Designing an antibody against a colicin D immunity domain

The target, a colicin D immunity protein domain-containing protein from Komagataeibacter xylinus: MTDFPRGRNIPKQMIALCHDRLNAKVSPGTFADHYISLWKSARDNGDFSLNHQDRTILRAFDEIFTASDSYEPIKKDRDEYTIGETELDAVINRALTVIKKSGSGWQ

The starting antibody Fv: VH: DVKLQESGGGSVKLGGSLKLSCVVSGFSLSDYIMSWVRQTPEKRLELVAVIGLEGSETYYPDNVKGRFTISRDNAENTLYLQMSSLKSEDTALYYCARIKRPGQRINYWGQGTSVTVSS VL: DIQLTQSPASLAVSLGQRATISCRASQSLSWFGRNLLHWYQHKPGQPPKLLIKYASSLASGVPARFSGSGSGTDFTLNIHPVEEEDTATYYCQHGYDYLLTFGGGTKLEIK

Structure prediction before any mutation:
């Protein structure tokens, strides 16, 4: 739980951040940094373990984490372990589609 | 060429304060998570602090939490470490370090600045 | 929290021979098919230098006589053949969480 009550778990905040990224309200680097932080917090808070039926959804969140962790903002520093903005946004969009189709409560 | 240059080290009494600086060149500080890592006299490497891109997200191990503050000035390409309530255990060579993802490895280190805490 | 235990603490090796340095993690470091363990060389008077990333991938500009292996909890750095310039302290490191964790270091000396 954050410093103020939200009535919802951290995964909803992660989805909102994804939409902000796709609407260009946050830079790719800032998105990656914040998403990784929220993902670790949700894991440590047990939010992912409370959704037993949603392995597909959990993998979608994991894919965004992996993409965020692999995001390299400097093009000349990229290698076979890293990705750029275009691939990051593509992963986010595909993962959100999976989450939406699964009928979770996390819109 | 990537360069990280620390400064501000020196000798200080128990309970004293120091502020370390790290000026970077060859990259924009705003693109990277940054850290301070120290090497103790026993040759152990220890994380001191980590700071996110915008400076609002920070991490400290328990042994420095509440005494040390990491900060960044992206416009001046400068990373800082404010140290307070210094203890003998804080005697070390302090490195500025650029974090590289994935896996949060350090791909560039500074030369280090020496801090000696004496009674 | 993940603990990294290096062995030996110090090692003396004859020129041209093999140095073997071990790093053991208290938990598996495997993540999506990658082992999130890295190796550094630290020579006195110089900054530390990344040698190996992801347990086995050489960092840019590192000679092929350095190699890394292992998976899960058990990792090895090998130097073969050892050269005089390899005198240094070697560290393993894991950074899966926000807190970077280092092994205790292994001092390599050339006999």
């Amino acid at each position: 739980m954050t410093d103020f009550p939200r009535g919802r778990n951290i995964p909803k905040q992660m989805i909102a951040l994804c939409h902000d990224r796709l609407n260009a309200k946050v830079s790719p680097g800032t998105f990656a940094d914040h998403y990784i932080s929220l993902w670790k917090s949700a894991r440590d808070n047990g939010d992912f373990s409370l959704n037993h039926q949603d392995r597909t959804i959990l993998r979608a969140f994991d894919e965004i984490f992996t993409a965020s962790d692999s995001y390299e903002p400097i093009k000349k520093d990229r290698d076979e372990y890293t990705i750029g903005e275009t691939e990051l946004d593509a992963v986010i969009n595909r993962a959100l589609t999976v989450i939406k189709k699964s009928g979770s409560g996390w819109q | 060429d990537v360069k990280l240059q620390e400064s501000g080290g020196g000798s200080v009494k128990l309970g004293g304060s120091l502020k370390l600086s790290c000026v970077v060149s060859g990259f924009s500080l705003s693109d990277y998570i940054m850290s301070w890592v120290r090497q103790t006299p026993e040759k152990r490497l220890e994380l001191v602090a980590v700071i996110g891109l915008e400076g609002s997200e920070t991490y400290y191990p328990d042994n420095v939490k509440g005494r040390f503050t990491i900060s960044r000035d992206n416009a001046e390409n400068t990373l800082y470490l404010q140290m307070s309530s210094l203890k003998s255990e804080d005697t070390a060579l302090y490195y500025c370090a650029r974090i590289k993802r994935p896996g949060q490895r350090i791909n560039y280190w500074g030369q280090g600045t020496s801090v000696t805490v004496s009674s | 929290d993940i603990q990294l235990t290096q062995s030996p603490a110090s090692l003396a090796v004859s020129l041209g021979q093999r140095a073997t340095i071990s790093c053991r993690a208290s938990q598996s470091l495997s993540w999506f098919g990658r082992n999130l363990l890295h190796w550094y060389q630290h020579k006195p008077g110089q900054p530390p230098k990344l040698l190996i990333k992801y347990a086995s991938s050489l960092a840019s500009g590192v000679p092929a006589r350095f190699s890394g292996s292992g998976s899960g909890t058990d990792f090895t750095l090998n130097i073969h053949p050892v050269e005089e310039e390899d005198t240094a302290t070697y560290y393993c490191q894991h950074g899966y969480d926000y807190l970077l964790t280092f092994g205790g270091g292994t001092k390599l000396e050339i006999k």

The site is a largely helical, acidic face of the target, carrying D33, D69, E72, D77 and D79. Among these charges lie nonpolar and aromatic residues, including W39, F65, P73, I74 and Y81.

Nothing here is measured: all structures and outcomes are computed predictions. Antibody residues are marked heavy or light, and numbering runs sequentially along each chain.

Does heavy Y32→L / I33→T, in CDR-H1, make the starting antibody bind better? Prediction: yes, far better. The start has no reliable placement on the target, whereas this mutant docks with heavy L32 against target I74 and heavy T33 grazing D33. Leucine plausibly suits that nonpolar spot, though either change could be responsible. This becomes the current lead.

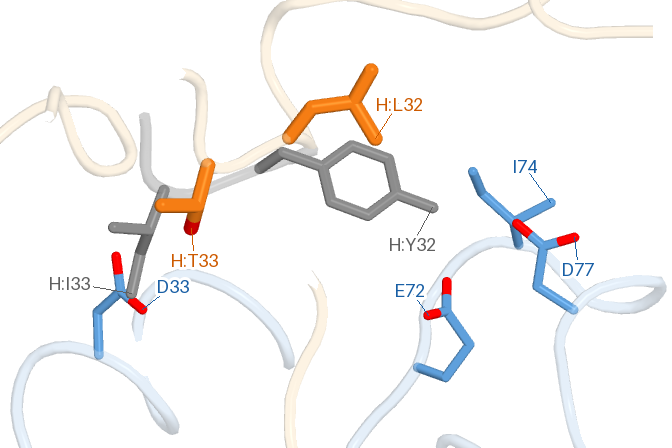
Heavy Y32→L / I33→T near target D33 and I74, with old side chains gray, new ones orange and target residues blue. Throughout, dashed lines are the polar contacts of just the one model drawn; the text goes by what most predictions agree on, which may be fewer bonds.

Does heavy L53→Y / E57→D / P102→G weaken binding? Prediction: yes, it does. In CDR-H2, tyrosine keeps leucine's contacts with target G29 and D33, while aspartate loses a faint touch on S37. In CDR-H3, glycine gains a backbone hydrogen bond to target D69 but gives up proline's packing against D69 and Y81. Heavy S56 also loses its bond to target D33.

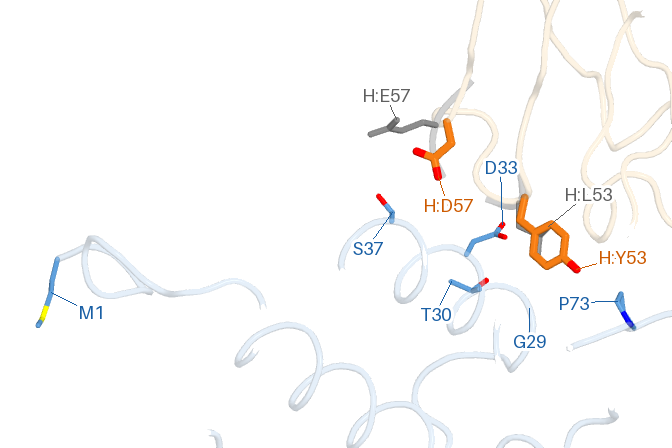
Heavy L53→Y / E57→D near target G29, D33 and S37.

Could you say whether heavy P102→W / light S57→M is favourable? Prediction: no, strongly unfavourable. The antibody shifts, with tryptophan lying against target I36, K40 and F65 instead of D69 and Y81. Methionine, in CDR-L2, still meets target Y81 but lacks serine's hydrogen bond, and CDR-H2 loses bonds to D33. The bulky ring may not fit the earlier arrangement.

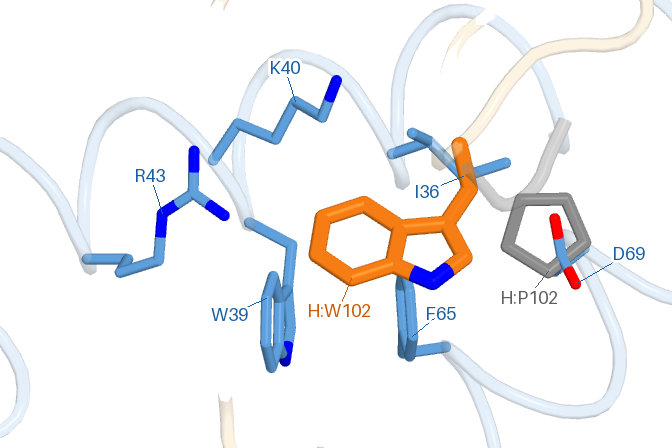
Heavy P102→W near target I36, K40 and F65, with the old binder laid onto the new pose.

Is the heavy R101→P / P102→I mutant an improvement on the current lead? Prediction: no, a large step backward. No dependable docking remains. The CDR-H3 arginine forms salt bridges with target D33 and D69 in the lead, so removing its charge is a likely cost, and moving the proline may also reshape the loop.

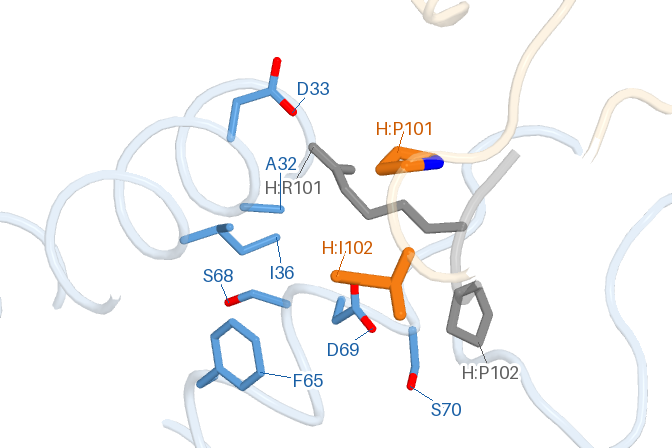
Heavy R101→P / P102→I laid onto the earlier pose, near target D33, I36 and D69.

Suppose heavy L53→M / P102→F were present. Would the antibody be a poorer binder? Prediction: yes, much poorer. Methionine trades packing against target D33 for P73. Phenylalanine bonds to the backbone of target D69 but leaves Y81, and light D97 parts from target K40. These modest differences do not explain so large a drop.

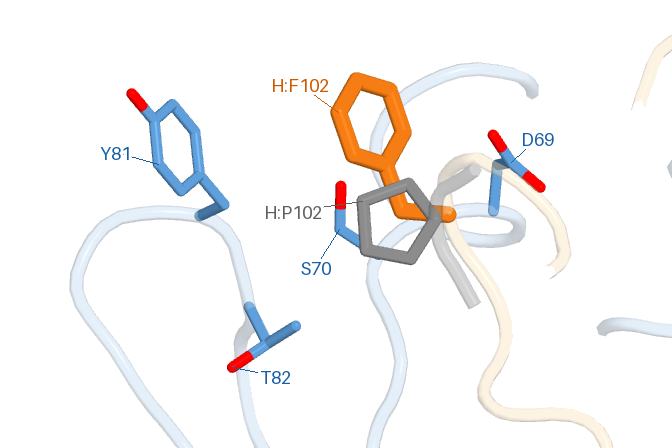
Heavy P102→F near target D69 and Y81.

Does binding go up with heavy G52→R / R105→M? Prediction: yes, it does. Where glycine only brushes target D33, the new CDR-H2 arginine forms a salt bridge and hydrogen bonds to the D33 backbone and S37. Methionine surrenders a CDR-H3 salt bridge with target D79, and a few other contacts go, but the new grip appears to outweigh them. Both changes enter the current lead.

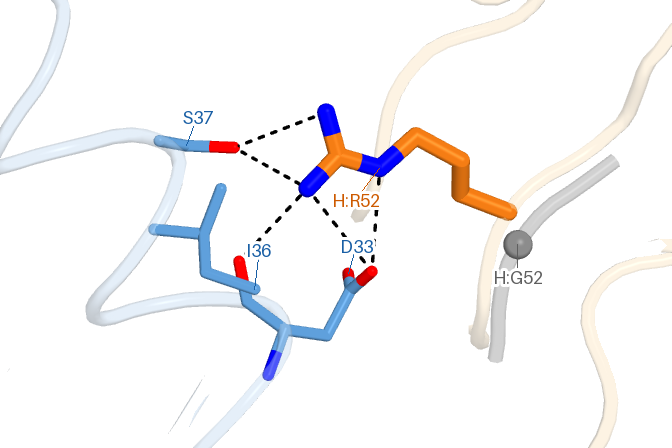
Heavy G52→R near target D33, I36 and S37.

Does heavy E57→N / Y108→A loosen the antibody's hold? Prediction: yes, binding weakens. Asparagine adds only a faint touch on target D33. Alanine removes the CDR-H3 tyrosine that both rests against target D77 and hydrogen bonds to it, which is the likelier cause.

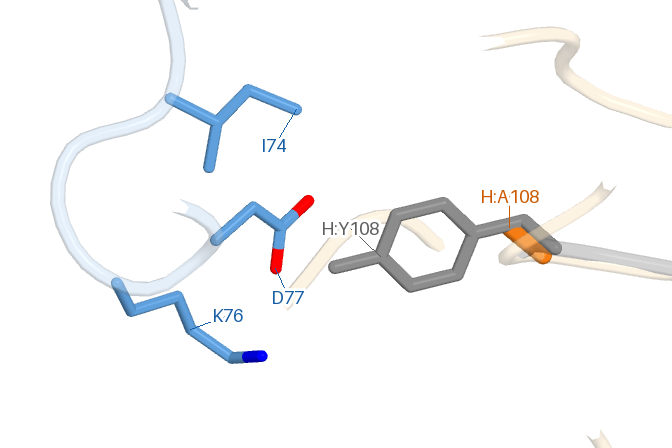
Heavy Y108→A near target I74, K76 and D77.

Would you call heavy P102→R / N107→R favourable? Prediction: no, unfavourable. Heavy R102 turns proline's glancing contacts into a salt bridge with target D69 and hydrogen bonds to S70 and Y81. However, the bond from heavy N107 to target D77 disappears, as does the bridge from heavy K100 to target E72. Extra positive charge does not automatically help on an acidic surface.

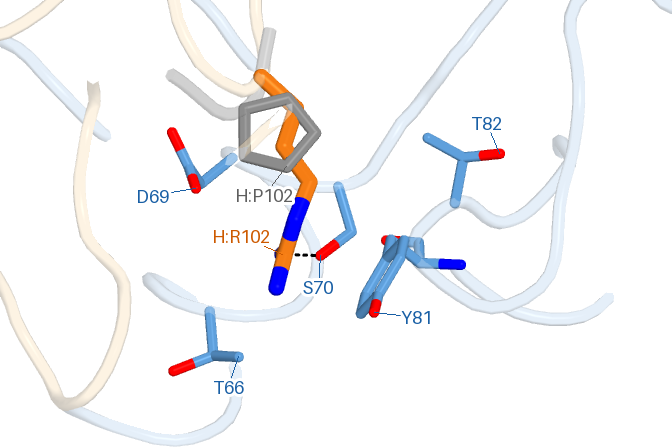
Heavy P102→R near target D69, S70 and Y81.

Does the heavy L53→Y / P102→V mutant improve on the current lead? Prediction: no, it falls far behind. Tyrosine leans on target T30 instead of G29, and valine settles against S70 and T82. Heavy R52 loses its bond to the target D33 backbone and heavy K100 its bridge to target E72, suggesting that the new side chains disturb their neighbours.

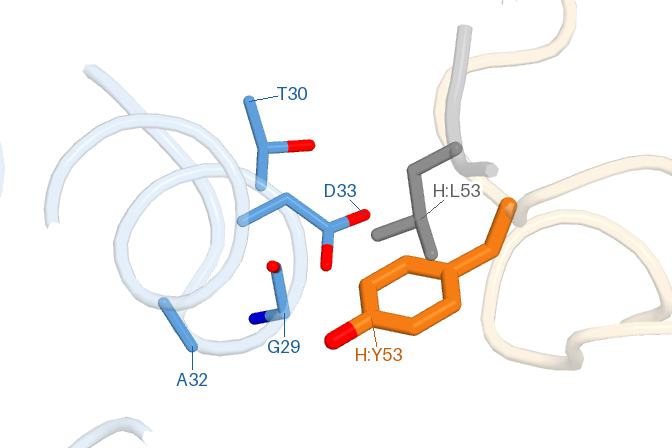
Heavy L53→Y near target G29, T30 and D33.

Suppose the antibody carried heavy D31→E / light R34→Y. Would it bind less well? Prediction: no, about as well as before. The CDR-H1 acid still lies against target P73, and the CDR-L1 tyrosine takes over arginine's packing against target Y81. Neither change is kept.

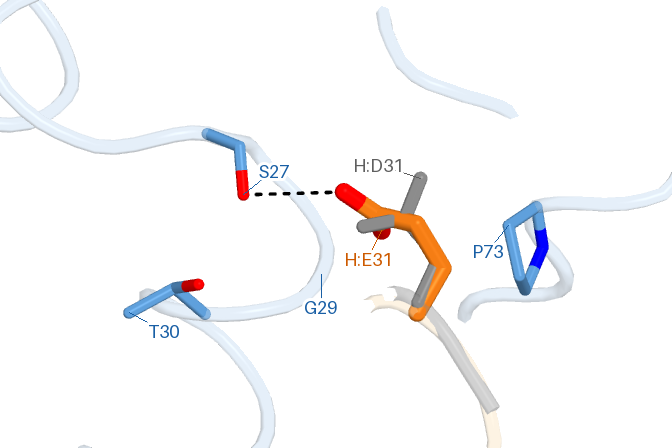
Heavy D31→E near target T30 and P73.

Does heavy P102→A / light W31→F / light Y54→F give tighter binding? Prediction: yes, binding improves. Alanine has the backbone NH that proline lacks, and its backbone bonds to that of target D69. Light F31 keeps target F65 but releases D69, while light F54 stays on target Y81. Heavy K100 moves its salt bridge from target E72 to D79 and bonds to the D77 backbone. The credit cannot be divided, and all three changes join the current lead.

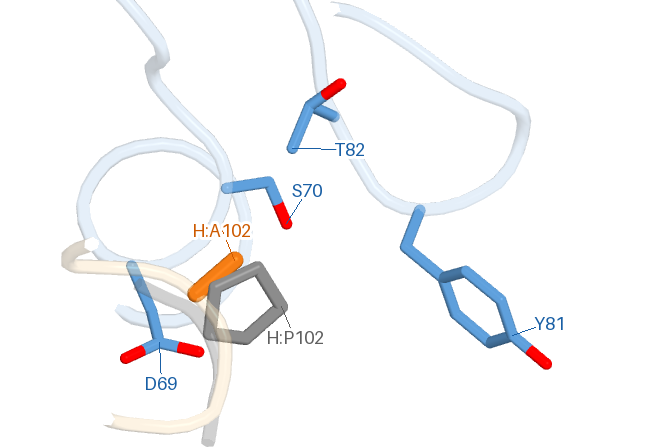
Heavy P102→A near target D69, S70 and Y81.

Does light F32→A / K53→W weaken binding? Prediction: yes, severely. Alanine cannot reach target W39 and F65, which the CDR-L1 phenylalanine covers. The framework tryptophan touches target D79 and Y81 but has no charge to replace lysine's salt bridge with D79. Either loss could matter.

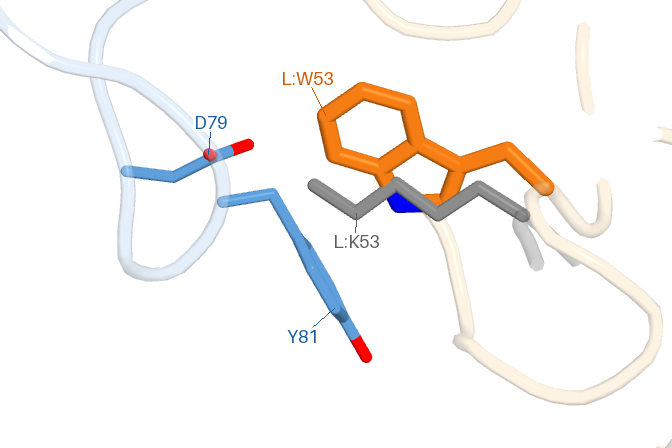
Light K53→W near target D79 and Y81.

Could you say whether heavy R98→N / R101→W favours binding? Prediction: no, it is very unfavourable. Asparagine loses the CDR-H3 salt bridges to target E72 and D77. Tryptophan spreads over target G29, A32, D33 and Y71, but forfeits the bridge to D33 and the hydrogen bond to Y71. Packing seems a poor substitute for charge pairing here.

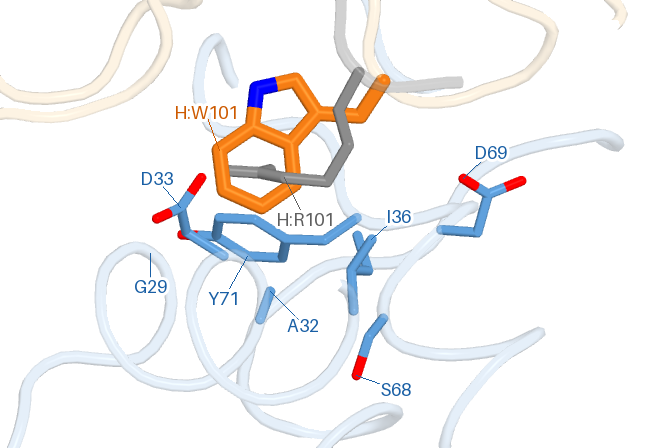
Heavy R101→W near target A32, D33 and Y71.

Is the heavy L32→M / L53→K mutant an improvement? Prediction: no, a major setback. The antibody no longer finds a convincing placement. In the lead, these leucines rest on target I74 and on G29 and D33, respectively. Their branched, nonpolar shapes may fit better than flexible or charged replacements.

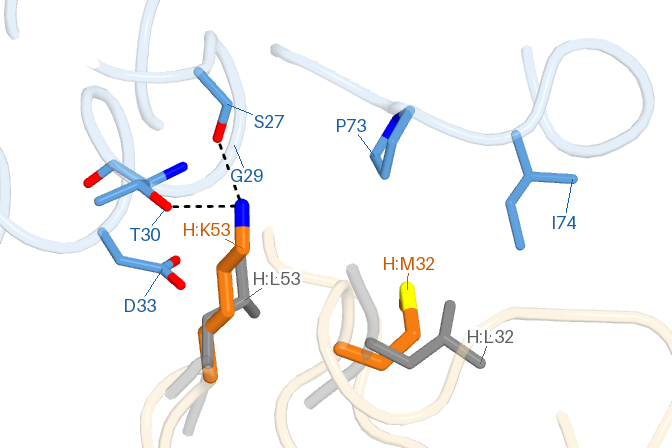
Heavy L32→M / L53→K with target G29, D33 and I74.

Suppose heavy F27→D / heavy R98→N / light R34→V were present. Would binding suffer? Prediction: yes, greatly. The CDR-H1 ring covering target P73 and I74 gives way to an acid that hardly reaches I74. Asparagine again drops the bridges to target E72 and D77, and valine falls short of Y81. Three footholds go together, so none takes the blame alone.

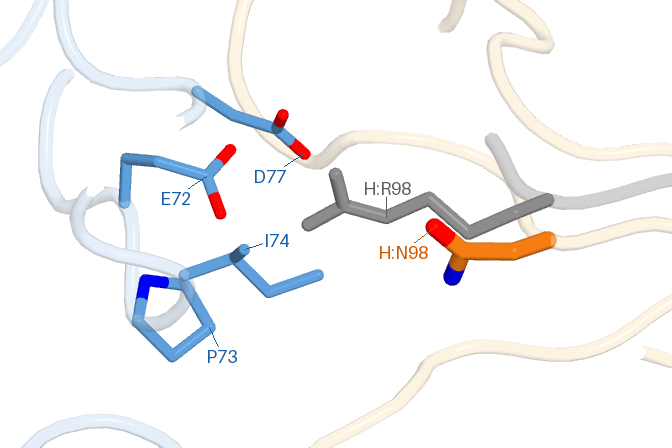
Heavy R98→N near target E72 and D77.

Does heavy R98→S / R101→M make the antibody bind better? Prediction: no, far worse. Serine makes no lasting contact, and methionine offers only packing against target G29, A32 and D33. The bridges to target D33, E72 and D77 vanish, reinforcing the inference that charge matters at these positions.

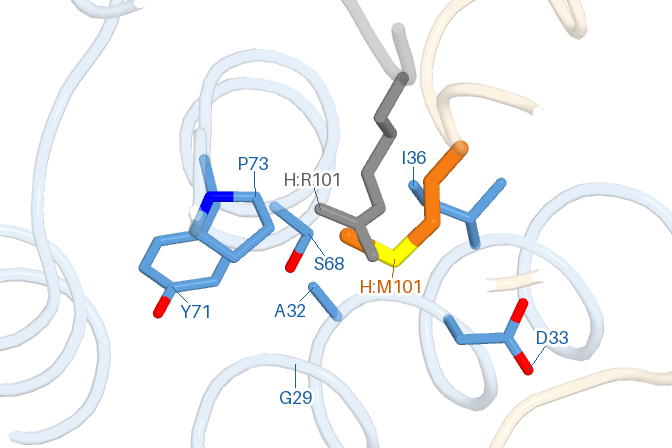
Heavy R101→M near target G29, A32 and D33.

Does heavy S56→K / light K53→N weaken binding? Prediction: no, it looks unaffected. Heavy S56 has only a marginal contact with target D3 to lose. Light N53 gives up the bridge to target D79 and most contact with Y81, while light S57 gains a hydrogen bond to that tyrosine. The bridge thus seems dispensable, pointing to the missing ring or added bulk in the earlier light F32→A / K53→W mutant. The lead is unchanged.

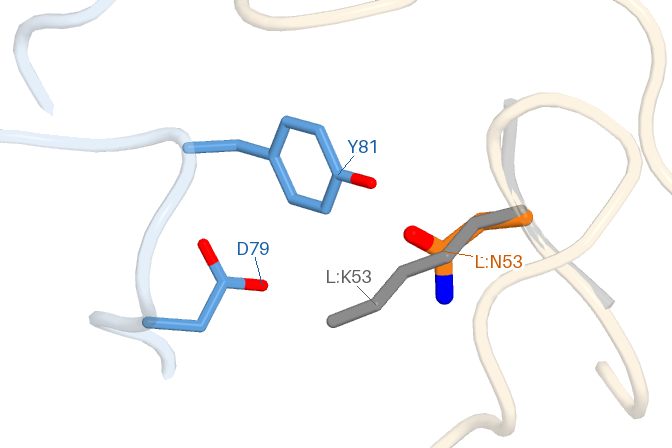
Light K53→N near target D79 and Y81.

Would you judge heavy R52→K / E57→K favourable? Prediction: neutral, neither helpful nor harmful. Heavy K52 still lies against target D33, without arginine's salt bridge or hydrogen bonds, and heavy K57 loses only faint contacts. The contacts do not explain this tolerance, though positive charge near the acid may suffice. Neither change is kept.

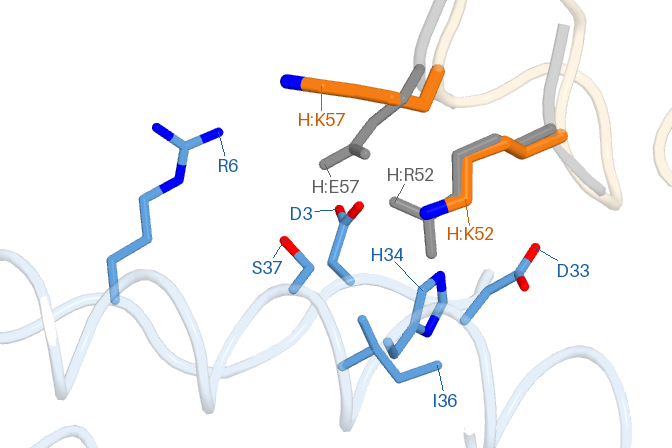
Heavy R52→K / E57→K near target D3, D33 and S37.

The best design carries heavy Y32→L / I33→T / G52→R / P102→A / R105→M and light W31→F / Y54→F. It has a confidently modelled interface and is predicted to bind far better than the start.

Its sequence: VH: DVKLQESGGGSVKLGGSLKLSCVVSGFSLSDLTMSWVRQTPEKRLELVAVIRLEGSETYYPDNVKGRFTISRDNAENTLYLQMSSLKSEDTALYYCARIKRAGQMINYWGQGTSVTVSS VL: DIQLTQSPASLAVSLGQRATISCRASQSLSFFGRNLLHWYQHKPGQPPKLLIKFASSLASGVPARFSGSGSGTDFTLNIHPVEEEDTATYYCQHGYDYLLTFGGGTKLEIK

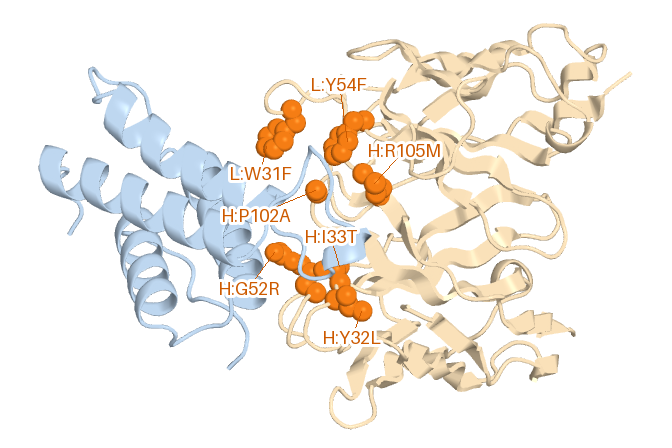
The final complex, with the target pale blue, the binder pale orange and side chains that differ from the start as orange spheres.

The predictions favour well-placed positive charges facing this target's acids: heavy R98 at E72 and D77, heavy R101 at D33, heavy K100 at D79, and arginine or lysine at heavy 52 beside D33. Heavy N107 and Y108 add hydrogen bonds to target D77. Around these, they favour nonpolar packing, with heavy F27 and L32 on the target's P73–I74 patch, heavy L53 on target G29, light F31 and F32 on the target's W39–F65 patch, and an aromatic light 54 on target Y81.

At heavy 102, alanine is the best-supported choice. Mutants with larger residues or glycine all fare worse, although each carries other changes, and the backbone bond to target D69 is no guarantee of a gain. Heavy 31, 56 and 57 and light 34 and 53 tolerate some variation. The predictions argue against neutralising heavy R98 and R101, trimming away contacting aromatic rings, replacing heavy L53, or adding charge at the expense of an existing hydrogen bond to target D77.